A tryptophan, flanked by a methionine and several acidic side chains, marked the binding site on the target, a bacterial Activator of Hsp90 ATPase homologue 1/2-like C-terminal domain-containing protein. The design was a 66-residue minibinder. Nothing reported here was measured: structures and effects on binding alike were computed.

Target sequence: MEKLNFEVNINAPAQNVWATMLDEATYREWTSAFNEKGSYYEGEWNPGNEIRFLGPDNEGAVGGMIATVEESRPYEFISLRYLGQIVRGVDDRTSDEAKKFIGAHENYSFTEAQGVTTVKVELDSEDEWAAMLNESWPVALTKLKDLAEARP

Starting design: DENDLAMLKFAYDMYEEMLRRLERQLEEALSRGDPNSEYVRRLRSRIERIKRVMERIRRRIERLEQ

Co-folded model of the target and the binder:
């Protein structure tokens, strides 16, 4: 398991950055970097809830990831812990590939100073996925920045 | 096991699309006449890493299909 770190500085208040990240419409836009055919979620961001991160696979069936919200401090911090994946619309918490990331964390930190919010993403990754994430996360964070900065 | 194969094939296809995009970027950069720029060096390194990961994924797919 390898820790990956990504960062972006956004010229907007932390509250606006948070809203842009999690609102359904803008979430779809900035996460399109991970799946251009569609990227969305179902669930609530309260501690203890499960969230399903969803999108079409190569055949158009529903694929994705399942996580629980371990911590959520509004405008400051989110911690997700992965529980499994979704393959062709069915939960998978037991396959060898699913087990490689069960228990892995994805953390978001928001730090605001002088009208600029620094978003830091820290996540655990298997070596086979690290190259994908290294390519996609900078694009995703640039989209998030552009969306948050475009708010009036 | 069936889910393992599906996951690996999904990953391979995602990397294949990413590789095509990066190789197009490399072709474009080389057409500008600077084969030794830092940008080109880093782009080649990223492409090589992706190819190595794709080869590992491909071999795991082959083992599961035996």

At the start, binder helix 1 lay across that tryptophan, W129, and the nearby target M132, while helix 2 presented arginines to target E97, D127, E128 and E135. Each round placed one or more substitutions in the working design, the best obtained up to that point, and compared the variant with it.

Round 1 tested N3L/K9L/R60F. In helix 1, N3 had rested against target V87 and hydrogen-bonded to D92, and K9 had grazed N58; in helix 2, R60 had formed salt bridges with target E97 and E128. The prediction was that the set greatly weakened binding, and it was dropped. L3 still lay against D92, L9 made no lasting contact, and F60 only brushed E128. Exchanging polar partners of acidic residues for hydrophobic ones was the likely cost.

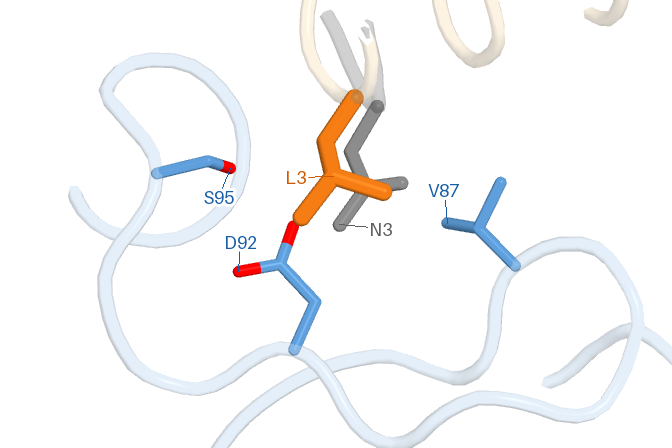
N3L near target V87, D92 and S95, with the old side chain gray, the new one orange and target residues blue. Here and below, any dashes link polar atoms that lie close in one sampled model; a bond that most other predictions lack is treated as absent in the text.

Round 2 tested R58K, at a helix 2 position without persistent target contact. Predicted binding afterward was on par with that of the working design, which was retained. K58 also stayed clear of the target and preserved the charge, so little had changed.

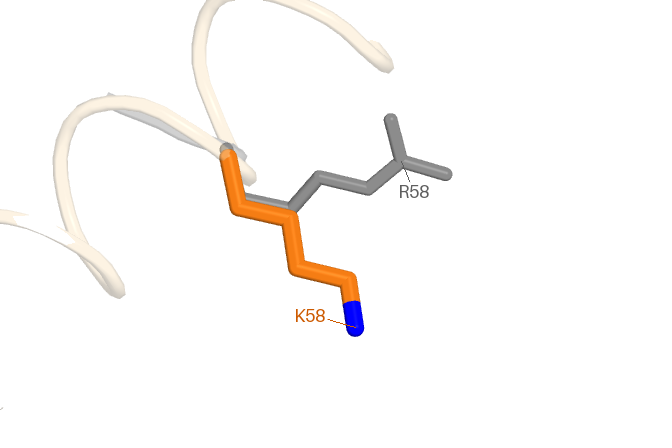
R58K, with no target residue close enough to be drawn.

Round 3 tested L22E in helix 1, where the leucine had lightly touched target E135. With L22E in place, predicted binding was far weaker, and the substitution was rejected. The variant could not be placed on the target with confidence. Repulsion between the new carboxylate and E135 was a plausible cause.

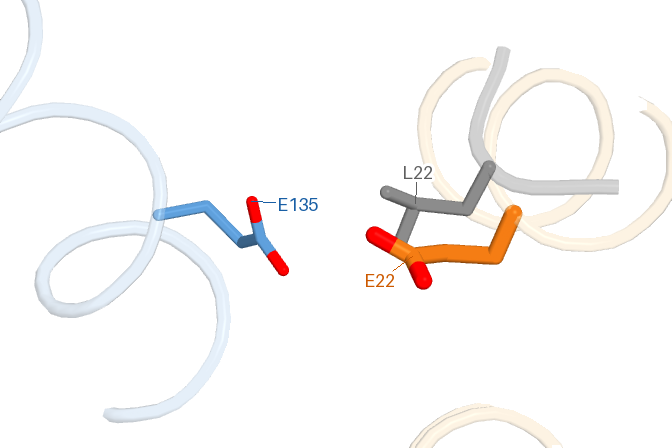
L22E beside target E135.

Round 4 tested M18L in helix 1, where the methionine had lain against target M132 and E135. The computed result was a probable improvement, and M18L entered the working design. L18 kept the same partners, and binder I50 gained contact with target A131. The shorter, less flexible leucine may have let both helices settle more closely onto this patch.

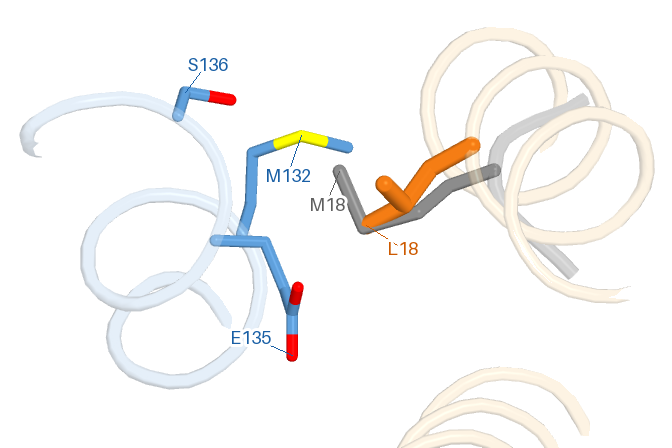
M18L with target M132, E135 and S136.

Round 5 tested F10L/L22R/R56Y. F10, in helix 1, had rested on target D57 and L22 on E135, while R56, in helix 2, had skimmed D127 and E128. The combination seemed unfavorable to predicted binding and was discarded. L10 met D57 and N58, R22 formed a salt bridge with E135, and Y56 lay against E128. However, binder M7, I50 and R60 lost packing against target W129, A131 and E128, respectively, which may have outweighed the gains.

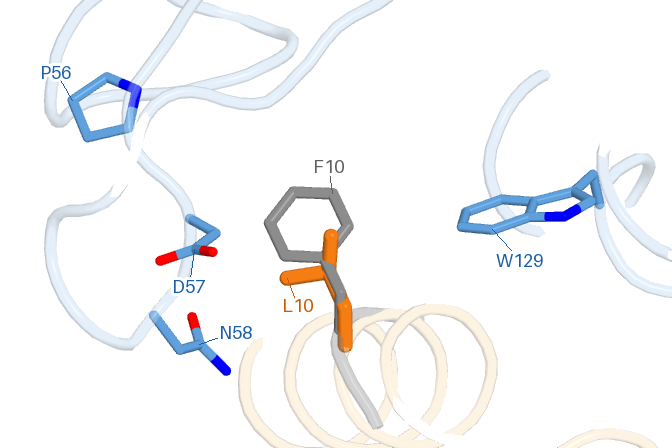
F10L with target P56, D57, N58 and W129.

Round 6 tested A6M/L18I/R21K, all in helix 1. A6 had been at the fringe of target V87 and R88, L18 had contacted M132 and E135, and R21 had grazed A33 and E36. The set appeared to leave predicted affinity where it was and was not adopted. M6 reached target D57, E59, V87 and R88, I18 kept the leucine's partners, and K21 paired with E36, while binder M7 lost target Q85. Added contacts at the rim apparently brought no net benefit.

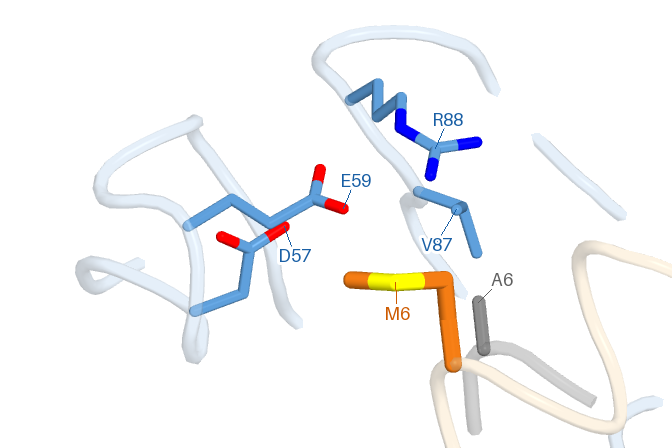
A6M with target D57, E59, V87 and R88.

Round 7 tested E17K/R46A. E17, in helix 1, had just reached target K37, and R46, in helix 2, had formed a salt bridge with E135. The modelling suggested that the pair weakened binding, so it was set aside. K17 placed a positive charge near K37, A46 scarcely reached E135, and binder D13 lost its hydrogen bond to target N58. Either electrostatic change could have been responsible.

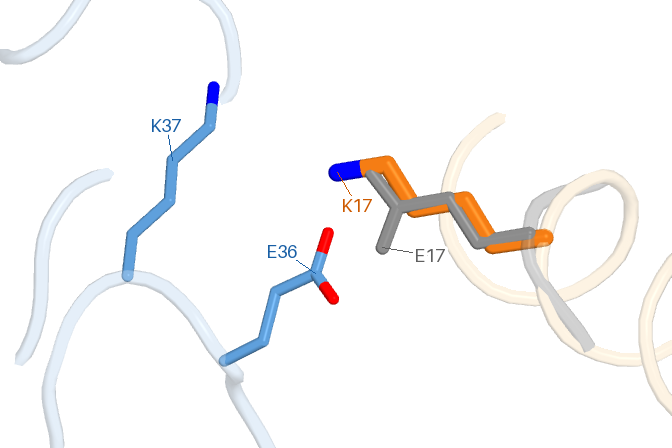
E17K with target E36 and K37.

Round 8 tested R46H alone, at the arginine paired with target E135. Predicted binding after the substitution was far worse than that of the working design, which stood. H46 lay against E135 and hydrogen-bonded to it, but the salt bridge was gone. A shorter, mostly neutral side chain seemed a poor replacement for arginine here.

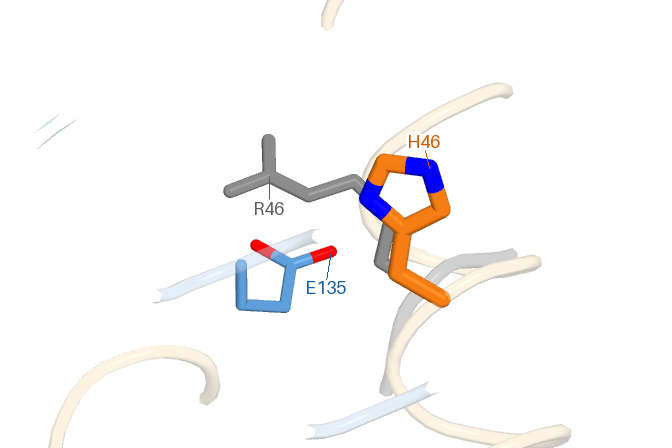
R46H beside target E135.

Round 9 tested M7L/F10M/R21I in helix 1. M7 had contacted target Q85, E97 and W129, F10 had rested on D57, and R21 had brushed A33 and E36. With these in place, computed binding was much weaker, and none was kept. L7 no longer reached W129, M10 stayed on D57, and I21 had no stable partner. Binder N3 and D4 also lost contacts with target D92 and D96, suggesting that the start of the helix had loosened.

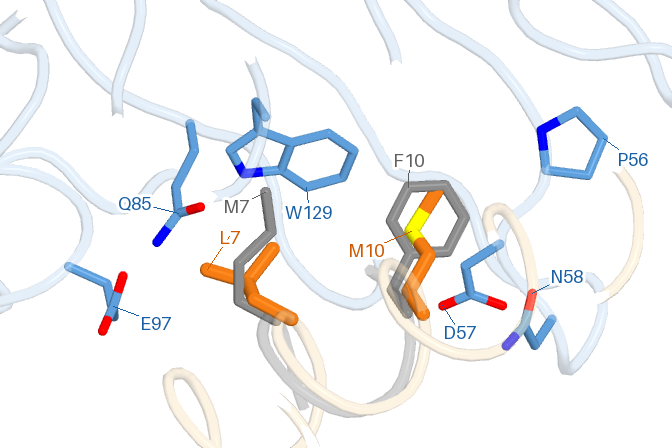
M7L and F10M with target P56, D57, N58, Q85, E97 and W129.

Round 10 tested F10I/R46S, replacing the ring on target D57 and the arginine paired with E135. The prediction indicated a probable impairment, and the pair was rejected. I10 only skimmed D57 and V87, and S46 offered E135 a hydrogen bond. Binder R42 took up a salt bridge with E135, which may have partly compensated for the one lost.

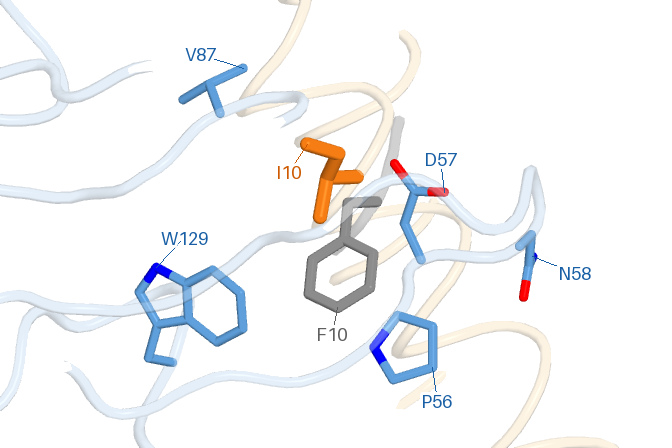
F10I with target P56, D57, N58, V87 and W129.

Round 11 tested D1Y at the binder's N-terminus, where the aspartate had grazed target S95. The substitution seemed unfavorable to binding in the model and was not retained. Y1 found no lasting partner, and so slight a change in contacts did not explain the result.

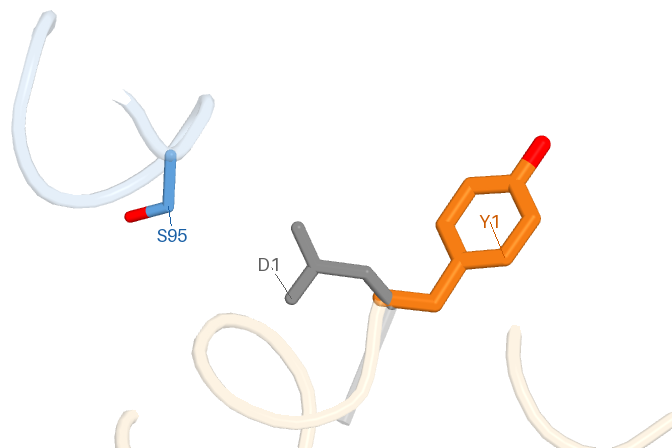
D1Y beside target S95.

Round 12 tested F10Y/Y15I in helix 1. F10 had lain on target D57, while Y15 had contacted A131 and M132 and hydrogen-bonded to the backbone of E128 and M132. The pair appeared to leave predicted affinity lower and was dropped. Y10 gained hydrogen bonds to the backbone of target G55 and G63. I15 packed against W129 and M132 but could not replace the tyrosine's hydrogen bonds, and binder M7 lost target E97 and W129. These losses probably outweighed the new bonds.

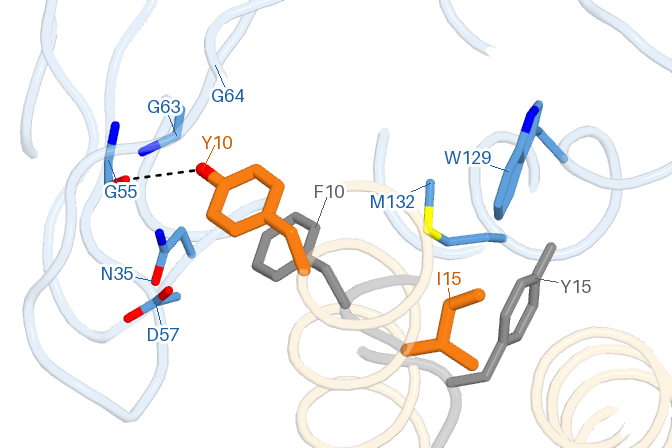
F10Y and Y15I with target N35, G55, D57, G63, G64, W129 and M132.

Round 13 tested F10I alone, at the position resting on target D57. The calculation suggested that binding was essentially unchanged, and F10 was kept. I10 still lay against D57, and binder M14 gained contact with target W129. A ring thus seemed dispensable here, which pointed to R46S as the main liability in round 10.

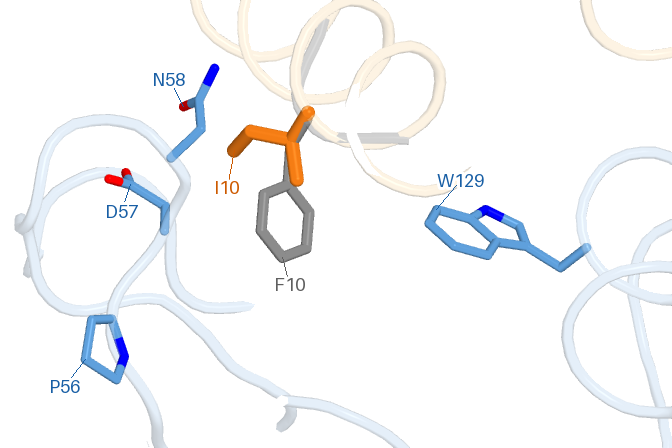
F10I with target P56, D57, N58 and W129.

Round 14 tested R46N, again at the salt bridge to target E135. Binding afterward was predicted to be far worse than that of the working design, and the arginine stayed. N46 hydrogen-bonded to E135, and binder I50 lost target A131. As with histidine and serine, a hydrogen bond apparently could not stand in for a long, positively charged side chain.

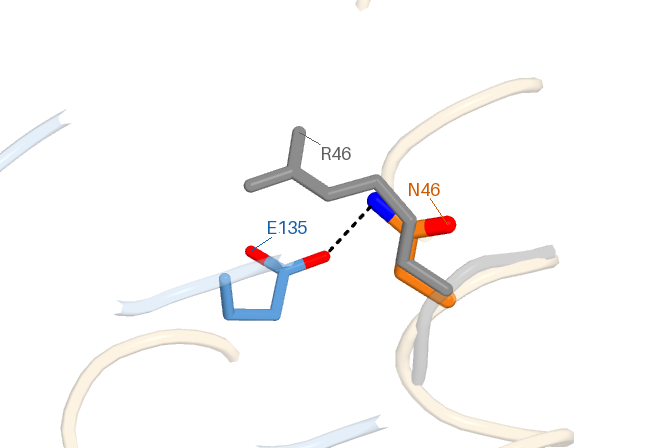
R46N beside target E135.

Round 15 tested M7Y/L18Y/R60Y. M7 had touched target Q85, E97 and W129, L18 had touched M132 and E135, and R60 had paired with E97 and E128. With the tyrosines in place, predicted binding was far weaker, and the variant was discarded. No reliable binding arrangement emerged. Crowding and the loss of the R60 charge were both possible causes, but could not be separated.

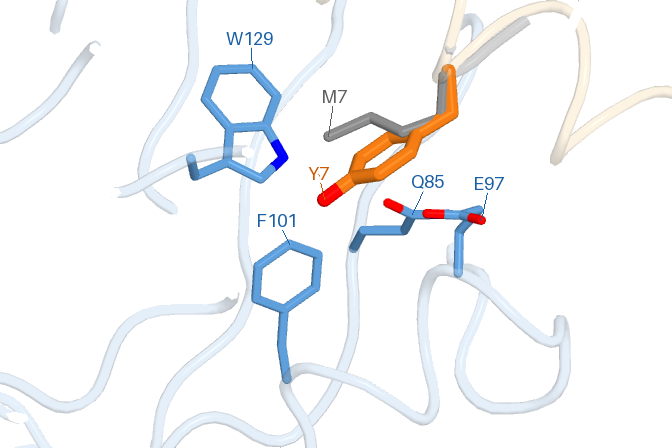
M7Y, laid onto the earlier design's pose, with target Q85, E97, F101 and W129.

Round 16 tested M7I/A11G in helix 1. Both original residues had contacted target W129, and M7 also Q85 and E97. The modelled outcome was a probable improvement, and both substitutions were carried forward. I7 lay against target Q85, V87, E97 and A98, while G11 only grazed W129. Binder F10 gained target P56, M14 gained F34, and D13 hydrogen-bonded to the backbone of N58. Reduced bulk over the tryptophan may have let the helix sit closer, although neither substitution was tested alone.

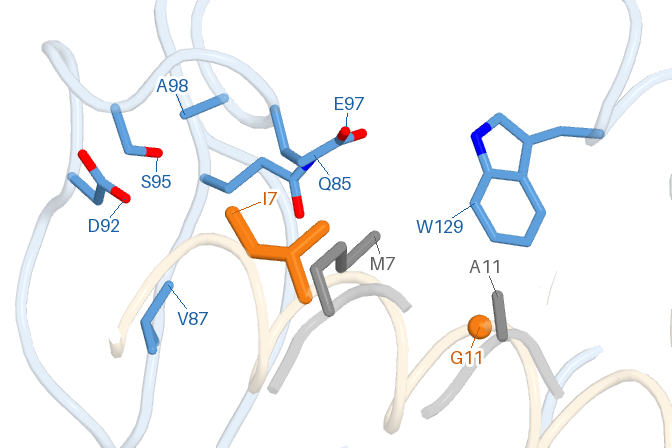
M7I and A11G with target Q85, V87, D92, S95, E97, A98 and W129.

Round 17 tested L22S/V53I. L22 had rested against target E135, and V53, in helix 2, against E128. The pair seemed strongly unfavorable to predicted binding and was rejected. S22 lost touch with the target, and I53 only brushed E128 and A131. Binder N3, I7 and F10 also lost contacts, so poorer packing at the substituted positions may have shifted the whole binder.

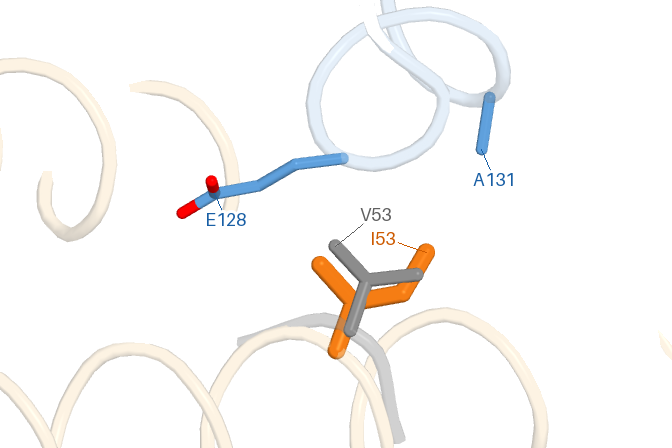
V53I with target E128 and A131.

Round 18 tested I7F/E17Q/L22M in helix 1. I7 had contacted target Q85, V87, E97 and A98, and L22 had contacted E135. E17 had paired with target K37 and hydrogen-bonded to the backbone of E36, close to that residue's negative charge. The set appeared to leave predicted affinity higher and joined the working design. F7 reached target F101 and W129 while keeping Q85 and E97. Q17 retained the backbone bond and added one to N35, and M22 stayed on E135. Aromatic packing and relief of repulsion could each have helped, despite the loss of hydrogen bonds from binder N3 to target D92 and from D13 to N58.

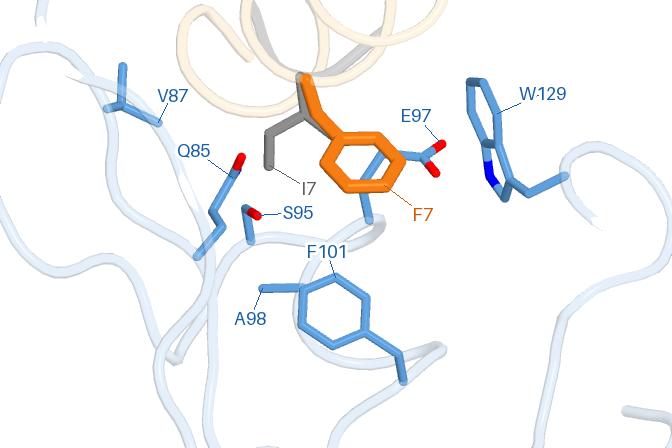
I7F with target Q85, V87, S95, E97, A98, F101 and W129.

Round 19 tested Q17K/R46N. Q17 had hydrogen-bonded to target N35 and the backbone of E36, and R46 had paired with E135. The prediction was that the pair greatly weakened binding, and it was not kept. K17 traded the hydrogen bonds for a salt bridge with E36, and N46 only hydrogen-bonded to E135. Binder L8 lost target W129, and F10 lost P56 and G63. Given round 14, R46N may have been sufficient to explain the decline.

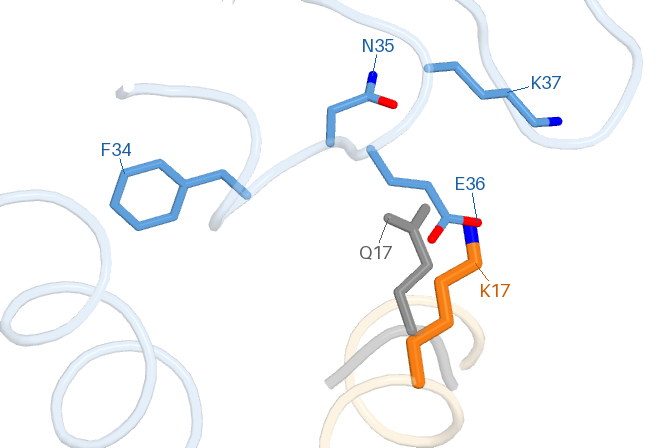
Q17K with target F34, N35, E36 and K37.

The best design overall was that of round 18. It carried M7F/A11G/E17Q/M18L/L22M relative to the start and was predicted to bind far better, with a confidently modelled interface.

Final design: DENDLAFLKFGYDMYEQLLRRMERQLEEALSRGDPNSEYVRRLRSRIERIKRVMERIRRRIERLEQ

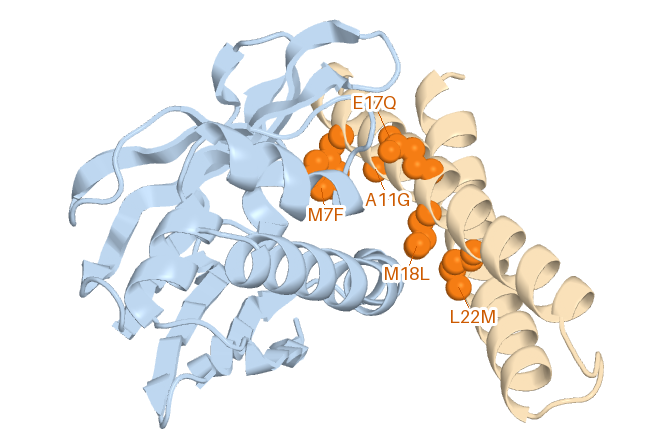
The final complex, with the target pale blue, the binder pale orange and side chains that differ from the start as orange spheres.

Taken together, the predictions favored hydrophobic coverage of target W129, F101 and M132, bordered by polar partners for the surrounding acids. In the final model, binder F7, L8, M14, Y15, L18 and I57 supplied that coverage, with Y15 also hydrogen-bonding to the target backbone. Leucine was preferred to methionine at binder position 18. Phenylalanine at 7, glycine at 11, neutral glutamine at 17 and methionine at 22 were favored only as parts of combinations. Position 10 tolerated isoleucine in place of its ring, and position 58 tolerated lysine.

The clearest predicted requirement was arginine at binder position 46, opposite target E135: every variant that replaced it fared worse. The predictions also supported, less directly, keeping R60 opposite target E97 and E128. They argued against an acid at binder position 22, tyrosine at position 1, trading salt bridges for neutral contacts at 46 and 60, and introducing several bulky rings at once.